Engineer: The target is a DNA-binding GntR family transcriptional regulator from Catenuloplanes, possibly a single domain of it: MGTSKKDRVYDAIRAKILSGDLPAGHKLPPIRLLQEEYGVSYGTLNLVINMLKLEKLIVGYQGDAMYVRHKPGEPPED

The starting antibody Fv is: VH: QVQLKESGPGLVAPSQSLSITCTVSGFSLTSYSVNWVRQPPEKGLEWLGMIAGNGYTDYNSALKSRLSITKDNSKSQVFLKMNSLQTDDTARYYCAMLLDFNFIAYWGQGTLVTVSA VL: NIMMTQSPSSLAVSAGEKVTMSCKSSQSLLLTKVKKNFLAWYQQKPGQSPKLLIYWASTRESGVPDRFTGSGSGTDFTLTINSVQTEDLAVYYCHQNMNGSTFGGGTKLEIK

Backbone model:
Amino acid sequence: MGTSKKDRVYDAIRAKILSGDLPAGHKLPPIRLLQEEYGVSYGTLNLVINMLKLEKLIVGYQGDAMYVRHKPGEPPED
Amino acid sequence: QVQLKESGPGLVAPSQSLSITCTVSGFSLTSYSVNWVRQPPEKGLEWLGMIAGNGYTDYNSALKSRLSITKDNSKSQVFLKMNSLQTDDTARYYCAMLLDFNFIAYWGQGTLVTVSA
Amino acid sequence: NIMMTQSPSSLAVSAGEKVTMSCKSSQSLLLTKVKKNFLAWYQQKPGQSPKLLIYWASTRESGVPDRFTGSGSGTDFTLTINSVQTEDLAVYYCHQNMNGSTFGGGTKLEIK
Repeated sequence: MGTSKKDRVYDAIRAKILSGDLPAGHKLPPIRLLQEEYGVSYGTLNLVINMLKLEKLIVGYQGDAMYVRHKPGEPPED
Repeated sequence: QVQLKESGPGLVAPSQSLSITCTVSGFSLTSYSVNWVRQPPEKGLEWLGMIAGNGYTDYNSALKSRLSITKDNSKSQVFLKMNSLQTDDTARYYCAMLLDFNFIAYWGQGTLVTVSA
Repeated sequence: NIMMTQSPSSLAVSAGEKVTMSCKSSQSLLLTKVKKNFLAWYQQKPGQSPKLLIYWASTRESGVPDRFTGSGSGTDFTLTINSVQTEDLAVYYCHQNMNGSTFGGGTKLEIK
């Protein structure tokens, strides 16, 4: 049930971050749009967000906007 | 500084409804989830449900038909309602806040609710 | 629903002794993509609210003494107290929040 769906969503968002489709320094889409896009529950998406934070791919506080993190050693885009 | 404080009725008769208010400070209810957990005397912890910053709610499936969690962001208050109380609903009721990675880090002191004829 | 089973239900030791207690989940708590277990331990001293002790199965919360060690992975987890102190008198709960939210039944630690 949740493991396969969770992992697919994680891989999909991670791929967009690594490819630059979600550029460094920019916001992730709002949670409601991500839920619509991927067809997953709030709980599943929260778990995916935590996984991306653990990988240091995104940054932000719980309940605040999540931002794509700049890679180590790269300057922020203006 | 994060604080949570529960306020409830103390004593409730069977078949009545329970209403408990969790008043929070040190964080915004629009930013963080609040969970409700209860503990019967001399027994373990039982998760009841939660309300997320965006208003999403989830409940313990065994109790879902009797529970309602709501909040007033402007008053920094979260409300637990539980219907059809029985004596085995006697417990200390806690509200608690999740930190990063959804681990429960800040707990209120809890309020004792006794269900007795 | 993920069931959480703790053992033993209680134990008593002398101060300075080593204690281990077990927590087992009915489903794996391992997030394989990030190699982290979504498992926490809570300490509840008499008359007090629970306190977060360990998260991600093995990471101590700030201010928690290093005598507390969390270990295990997947479905089997252990909390170890290497040299029990009198202030460690408490009930210890494991908790998962991976799918729903479930506490174990608790292990009561008493000091002789």

Where do they meet?

Analyst: Along a helical target surface that includes K6, D7, Y10, D11 and residues from Y42 to L54, and at the target loop from Y61 to D64. Antibody numbering is sequential along each chain. All structures and binding outcomes here are computer predictions, not measurements.

Engineer: With the start as the baseline, what does heavy Y32R/N54Y do? Heavy Y32 rests on target Q62, and heavy N54 grazes target Y42.

Analyst: The pair is predicted to be tolerated, with little change, so the baseline stays. Heavy R32 lies against target Y61, while heavy Y54 meets target I31, R32 and Y42 and hydrogen-bonds to R32 and Q35. These added contacts bring no clear benefit.

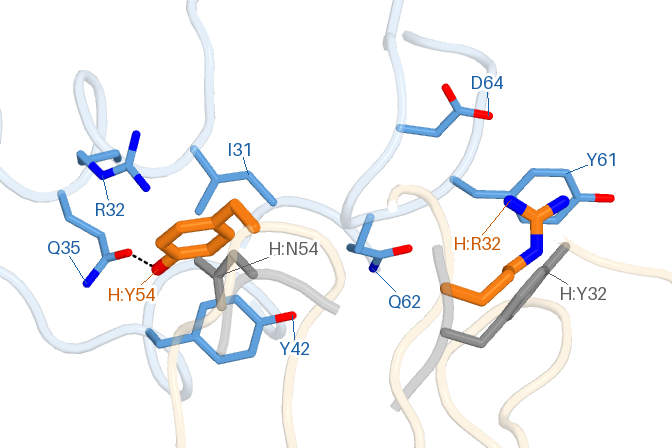
Heavy N54Y/Y32R, with old side chains gray, new ones orange, and target residues including I31, Q35, Y42 and Y61 blue. Only one of the repeated predictions is pictured each time, with dashes for its possible hydrogen bonds; only those that persist from model to model count as bonds in the text.

Engineer: What about light T32R/K36L? Light T32 brushes target D7, and light K36 leans on target L54.

Analyst: This is predicted to diminish binding sharply. No reliable complex emerges, so contacts cannot explain the loss or assign it to either replacement.

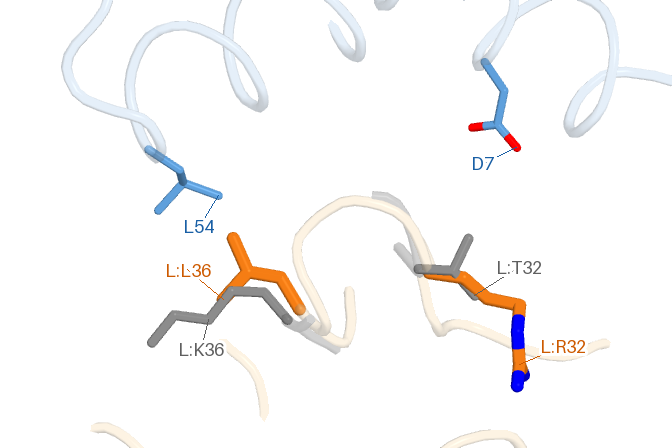
Light K36L/T32R, overlaid on the earlier pose near target D7 and L54.

Engineer: Next is heavy N54F/N102R. Heavy N54 grazes target Y42, and heavy N102 in CDR-H3 hydrogen-bonds to target Q62.

Analyst: The step is predicted to be severely damaging, and the antibody's placement becomes uncertain. Arginine may be too long for the space asparagine fills, though the phenylalanine could also contribute.

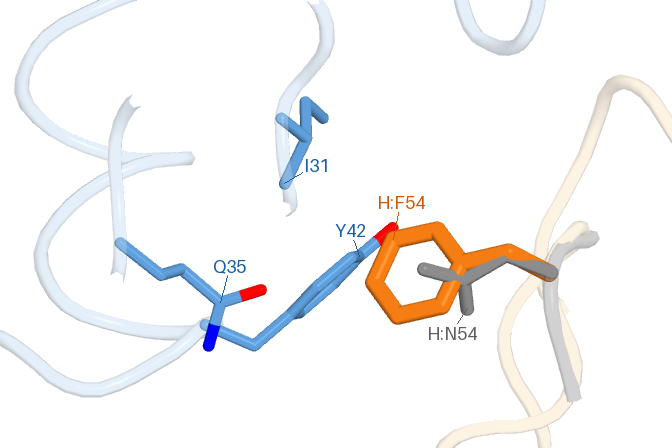
Heavy N54F, overlaid on the earlier pose near target I31, Q35 and Y42.

Engineer: And heavy N102G with light F38K? The asparagine has that bond to target Q62, and light F38 in CDR-L1 sits against target L47.

Analyst: Together they are predicted to boost binding, and both enter the baseline. Light K38 hydrogen-bonds to target N50, while heavy G102 makes no lasting contact. Light M98 takes over at target L47, and heavy A52 leaves target Y42. Lysine can donate a hydrogen bond to an amide, as phenylalanine's ring cannot, which may help, but the replacements are not separated.

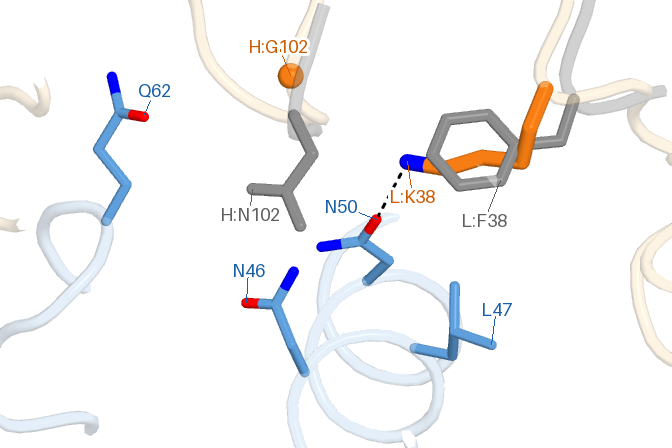
Light F38K and heavy N102G, with target N46, L47, N50 and Q62.

Engineer: How does heavy D100L with light L31A fare? Heavy D100 forms a salt bridge with target K53, and light L31 nestles against target K6 and M51.

Analyst: It is predicted to be highly damaging, leaving no dependable pose. Leucine cannot pair with a charge and alanine covers less surface, so either loss could be responsible.

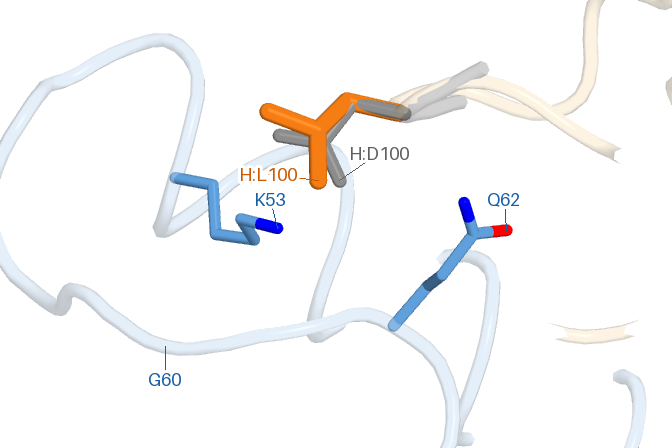
Heavy D100L, overlaid on the earlier pose near target K53, G60 and Q62.

Engineer: Take heavy S31G with light T32G. In this baseline heavy S31 touches target Y61, and light T32 still brushes target D7.

Analyst: The two glycines are predicted to diminish binding. Heavy G31 only skims target Q62 and light G32 has no stable partner, although light K33 regains a contact with target M51. Glycine removes the side chain and frees the backbone, so these loops may hold their shape less well.

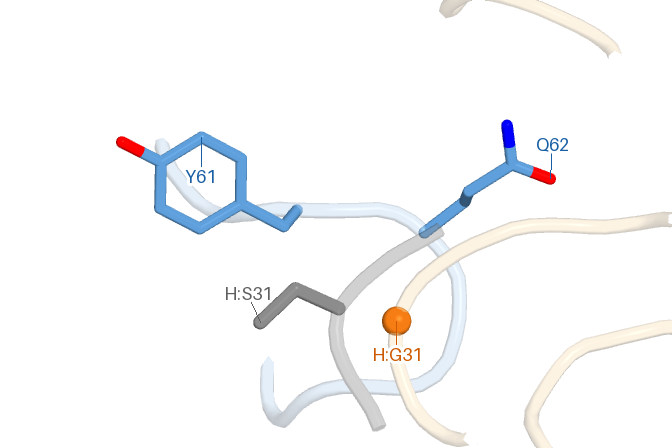
Heavy S31G, with target Y61 and Q62.

Engineer: What happens with heavy S33F and light K33L? The serine just reaches target Q62. The lysine lies along target D7 and Y10 and forms a salt bridge with D11.

Analyst: They are predicted to diminish binding greatly, with no trustworthy arrangement to inspect. Removing a positive charge beside two target aspartates is a plausible cause, but the heavy replacement may share the blame.

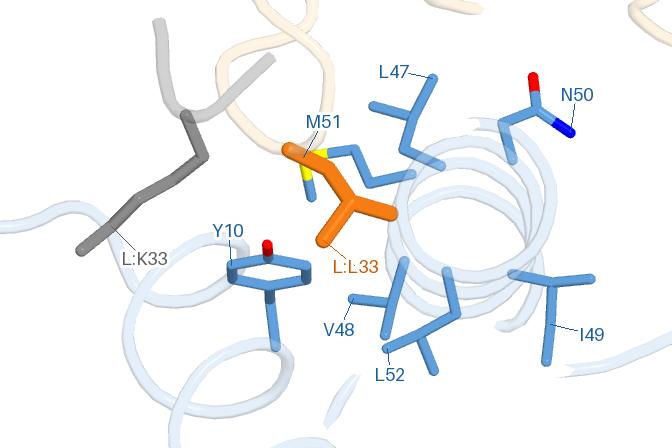
Light K33L, overlaid on the earlier pose near target residues including Y10, L47 and M51.

Engineer: Then comes heavy S33W/N54D. Heavy S33 just reaches target Q62, and heavy N54 now touches target G63, with a hydrogen bond between their backbones.

Analyst: This step is predicted to be advantageous and becomes the baseline. Heavy W33 spreads over target Y42, N46 and Q62, and heavy D54 both touches and hydrogen-bonds to target Y42. Heavy Y32, L98 and L99 give up their contacts with target Q62. The broad indole probably fills space that serine leaves open, while aspartate suits a tyrosine hydroxyl. Credit belongs to the pair.

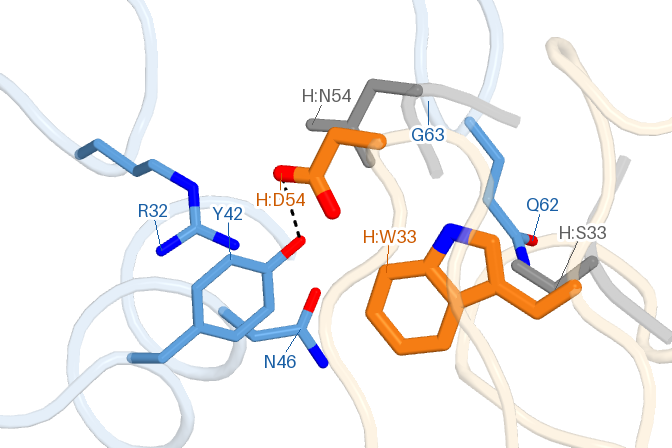
Heavy S33W/N54D, with target R32, Y42, N46, Q62 and G63.

Engineer: What of heavy D100Y with light L31N? The aspartate still pairs with target K53, and the leucine rests on target K6 and M51.

Analyst: The combination is predicted to be very damaging, and the binding geometry is unresolved. Tyrosine lacks the charge, and asparagine is close to leucine in size but polar. Charge pairing, hydrophobic contact or both may therefore matter.

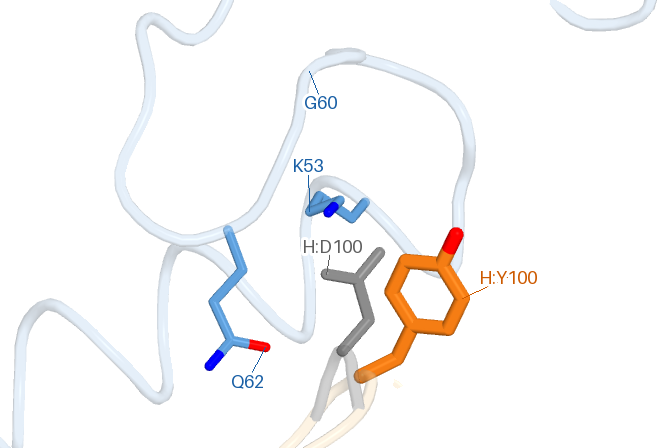
Heavy D100Y, overlaid on the earlier pose near target K53, G60 and Q62.

Engineer: And heavy Y56M with light L31Y? Heavy Y56 in CDR-H2 lies against target Y42, and light L31 against target K6 and M51.

Analyst: These replacements are predicted to diminish binding steeply, with no convincing fit. Tyrosine may be too bulky for the leucine's place, or methionine may substitute poorly for a ring meeting another ring.

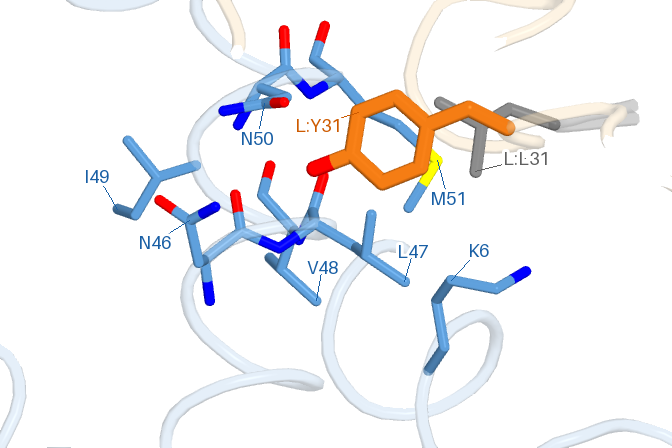
Light L31Y, overlaid on the earlier pose near target residues including K6, L47 and M51.

Engineer: Consider light L31G/K38T. Light L31 has those same partners, and light K38 hydrogen-bonds to target N50.

Analyst: That is predicted to be severely damaging, and new contacts cannot be read reliably. Glycine offers no hydrophobic side chain, and threonine may be too short to reach target N50. Light L31 is a recurring suspect, though it has never changed alone.

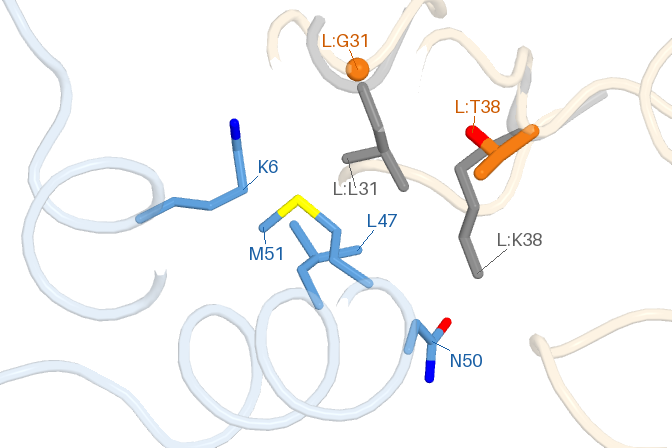
Light L31G/K38T, overlaid on the earlier pose near target K6, L47, N50 and M51.

Engineer: How about heavy L98T/G102N? Neither CDR-H3 residue is in regular contact with the target.

Analyst: The pair is predicted to boost binding, and the baseline takes both. Heavy T98 still has no steady partner, but the restored heavy N102 hydrogen-bonds to target N46 and N50 instead of its original partner, Q62. Heavy T30 also gains hydrogen bonds to target G63 and D64. The intervening replacements may have given asparagine a better setting among the target's amides, or threonine may help indirectly by shaping the loop.

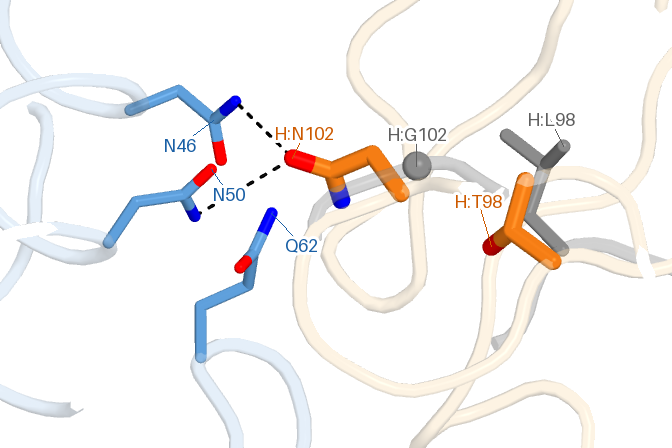
Heavy G102N/L98T, with target N46, N50 and Q62.

Engineer: What follows from heavy D54Y with light T32S? Heavy D54 touches target Y42 and Q62, hydrogen-bonding to the former, and light T32 brushes target D7.

Analyst: They are predicted to diminish binding drastically, and no pose is dependable. Heavy Y54 is tolerated in the first step, so context may matter: perhaps heavy W33 now leaves less room for it. Losing the aspartate's bond or changing light T32 could also count.

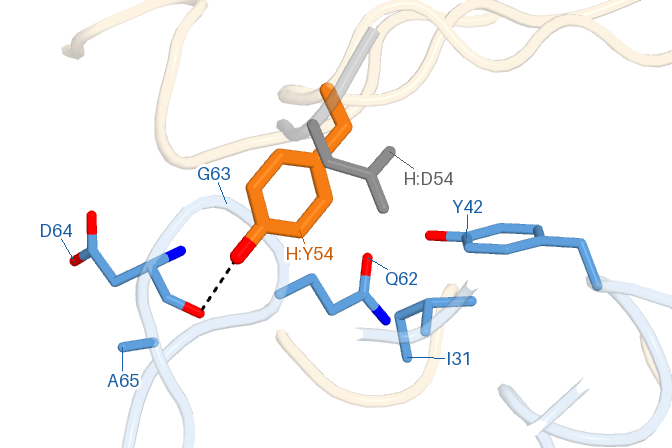
Heavy D54Y, with target residues including I31, Y42, Q62 and G63.

Engineer: And heavy W33F/F101R? Heavy W33 now rests on target N46, and heavy F101 covers target N50, K53 and L54.

Analyst: This step is predicted to be strongly damaging. Heavy F33 reaches target N46 and Q62, and light K38 picks up target L47, but heavy R101 merely skims target N50. Trading a hydrophobic ring for a positive charge near target K53 and L54 seems the likelier cause, although it is not isolated.

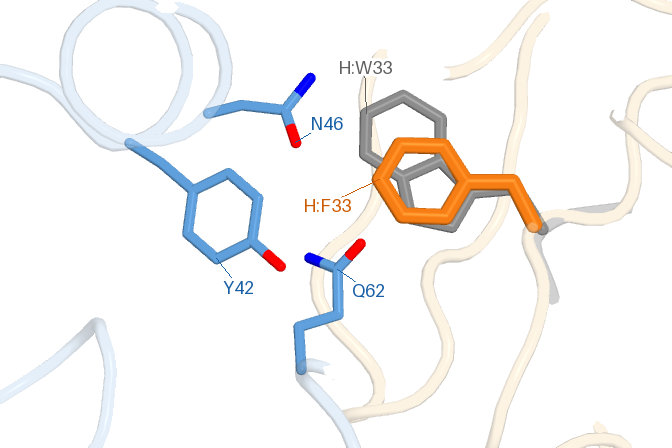
Heavy W33F, with target Y42, N46 and Q62.

Engineer: What does heavy Y32F/Y56S do? Heavy Y32 now lies against target Y61 and hydrogen-bonds to it, while heavy Y56 meets target Y42.

Analyst: It is predicted to diminish binding. Both new residues touch the same partners, but heavy F32 lacks the hydrogen bond. Bonds from heavy T30 to target G63 and D64, and from heavy D54 to target Y42, also disappear. One or both tyrosines may support the surrounding polar network.

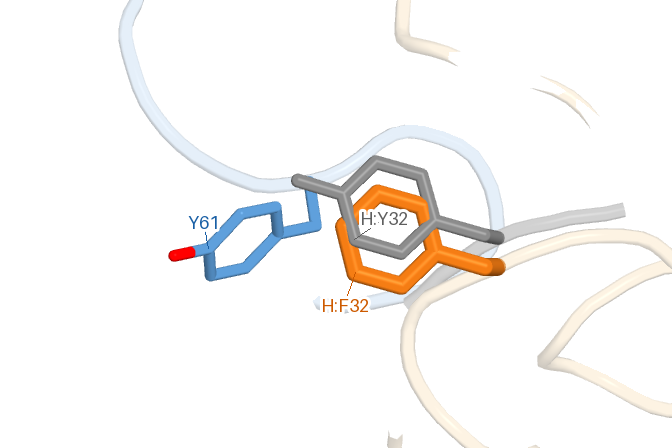
Heavy Y32F, with target Y61.

Engineer: Which design is best overall?

Analyst: The baseline carrying heavy S33W/N54D/L98T and light F38K, with heavy N102 restored. These replacements are predicted to boost binding greatly over the start, and the interface is modelled with confidence. Its sequence is: VH: QVQLKESGPGLVAPSQSLSITCTVSGFSLTSYWVNWVRQPPEKGLEWLGMIAGDGYTDYNSALKSRLSITKDNSKSQVFLKMNSLQTDDTARYYCAMTLDFNFIAYWGQGTLVTVSA VL: NIMMTQSPSSLAVSAGEKVTMSCKSSQSLLLTKVKKNKLAWYQQKPGQSPKLLIYWASTRESGVPDRFTGSGSGTDFTLTINSVQTEDLAVYYCHQNMNGSTFGGGTKLEIK

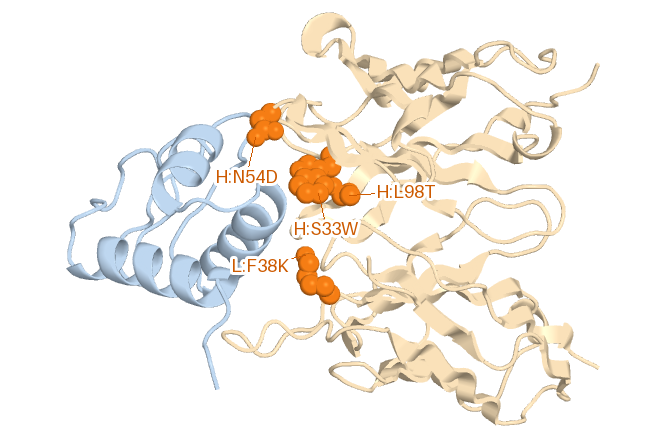
The whole final complex, with the target pale blue, the antibody pale orange and side chains that differ from the start as orange spheres.

Engineer: So what does this target want from a binder?

Analyst: The predictions favor hydrophobic contact on its helices: light L31 against target K6, L47 and M51, light M98 on target L47, and heavy F101 with light V34 and W56 around target L54. They also favor opposite charges, with heavy D100 at target K53 and light K33 at target D11.

Target N46 and N50 suit hydrogen-bonding partners, supplied by heavy N102 and light K38, with the large ring of heavy W33 alongside. Target Y42 suits an acceptor at heavy 54 and an aromatic at heavy 56. The target loop pairs with the hydroxyl-bearing heavy T30, S31 and Y32.

Since every step pairs two replacements, these individual preferences remain inferences. The predictions argue against removing the salt bridges, changing the size or polarity of light L31, putting arginine at heavy 101 or 102, or trimming the side chains that face target Y61.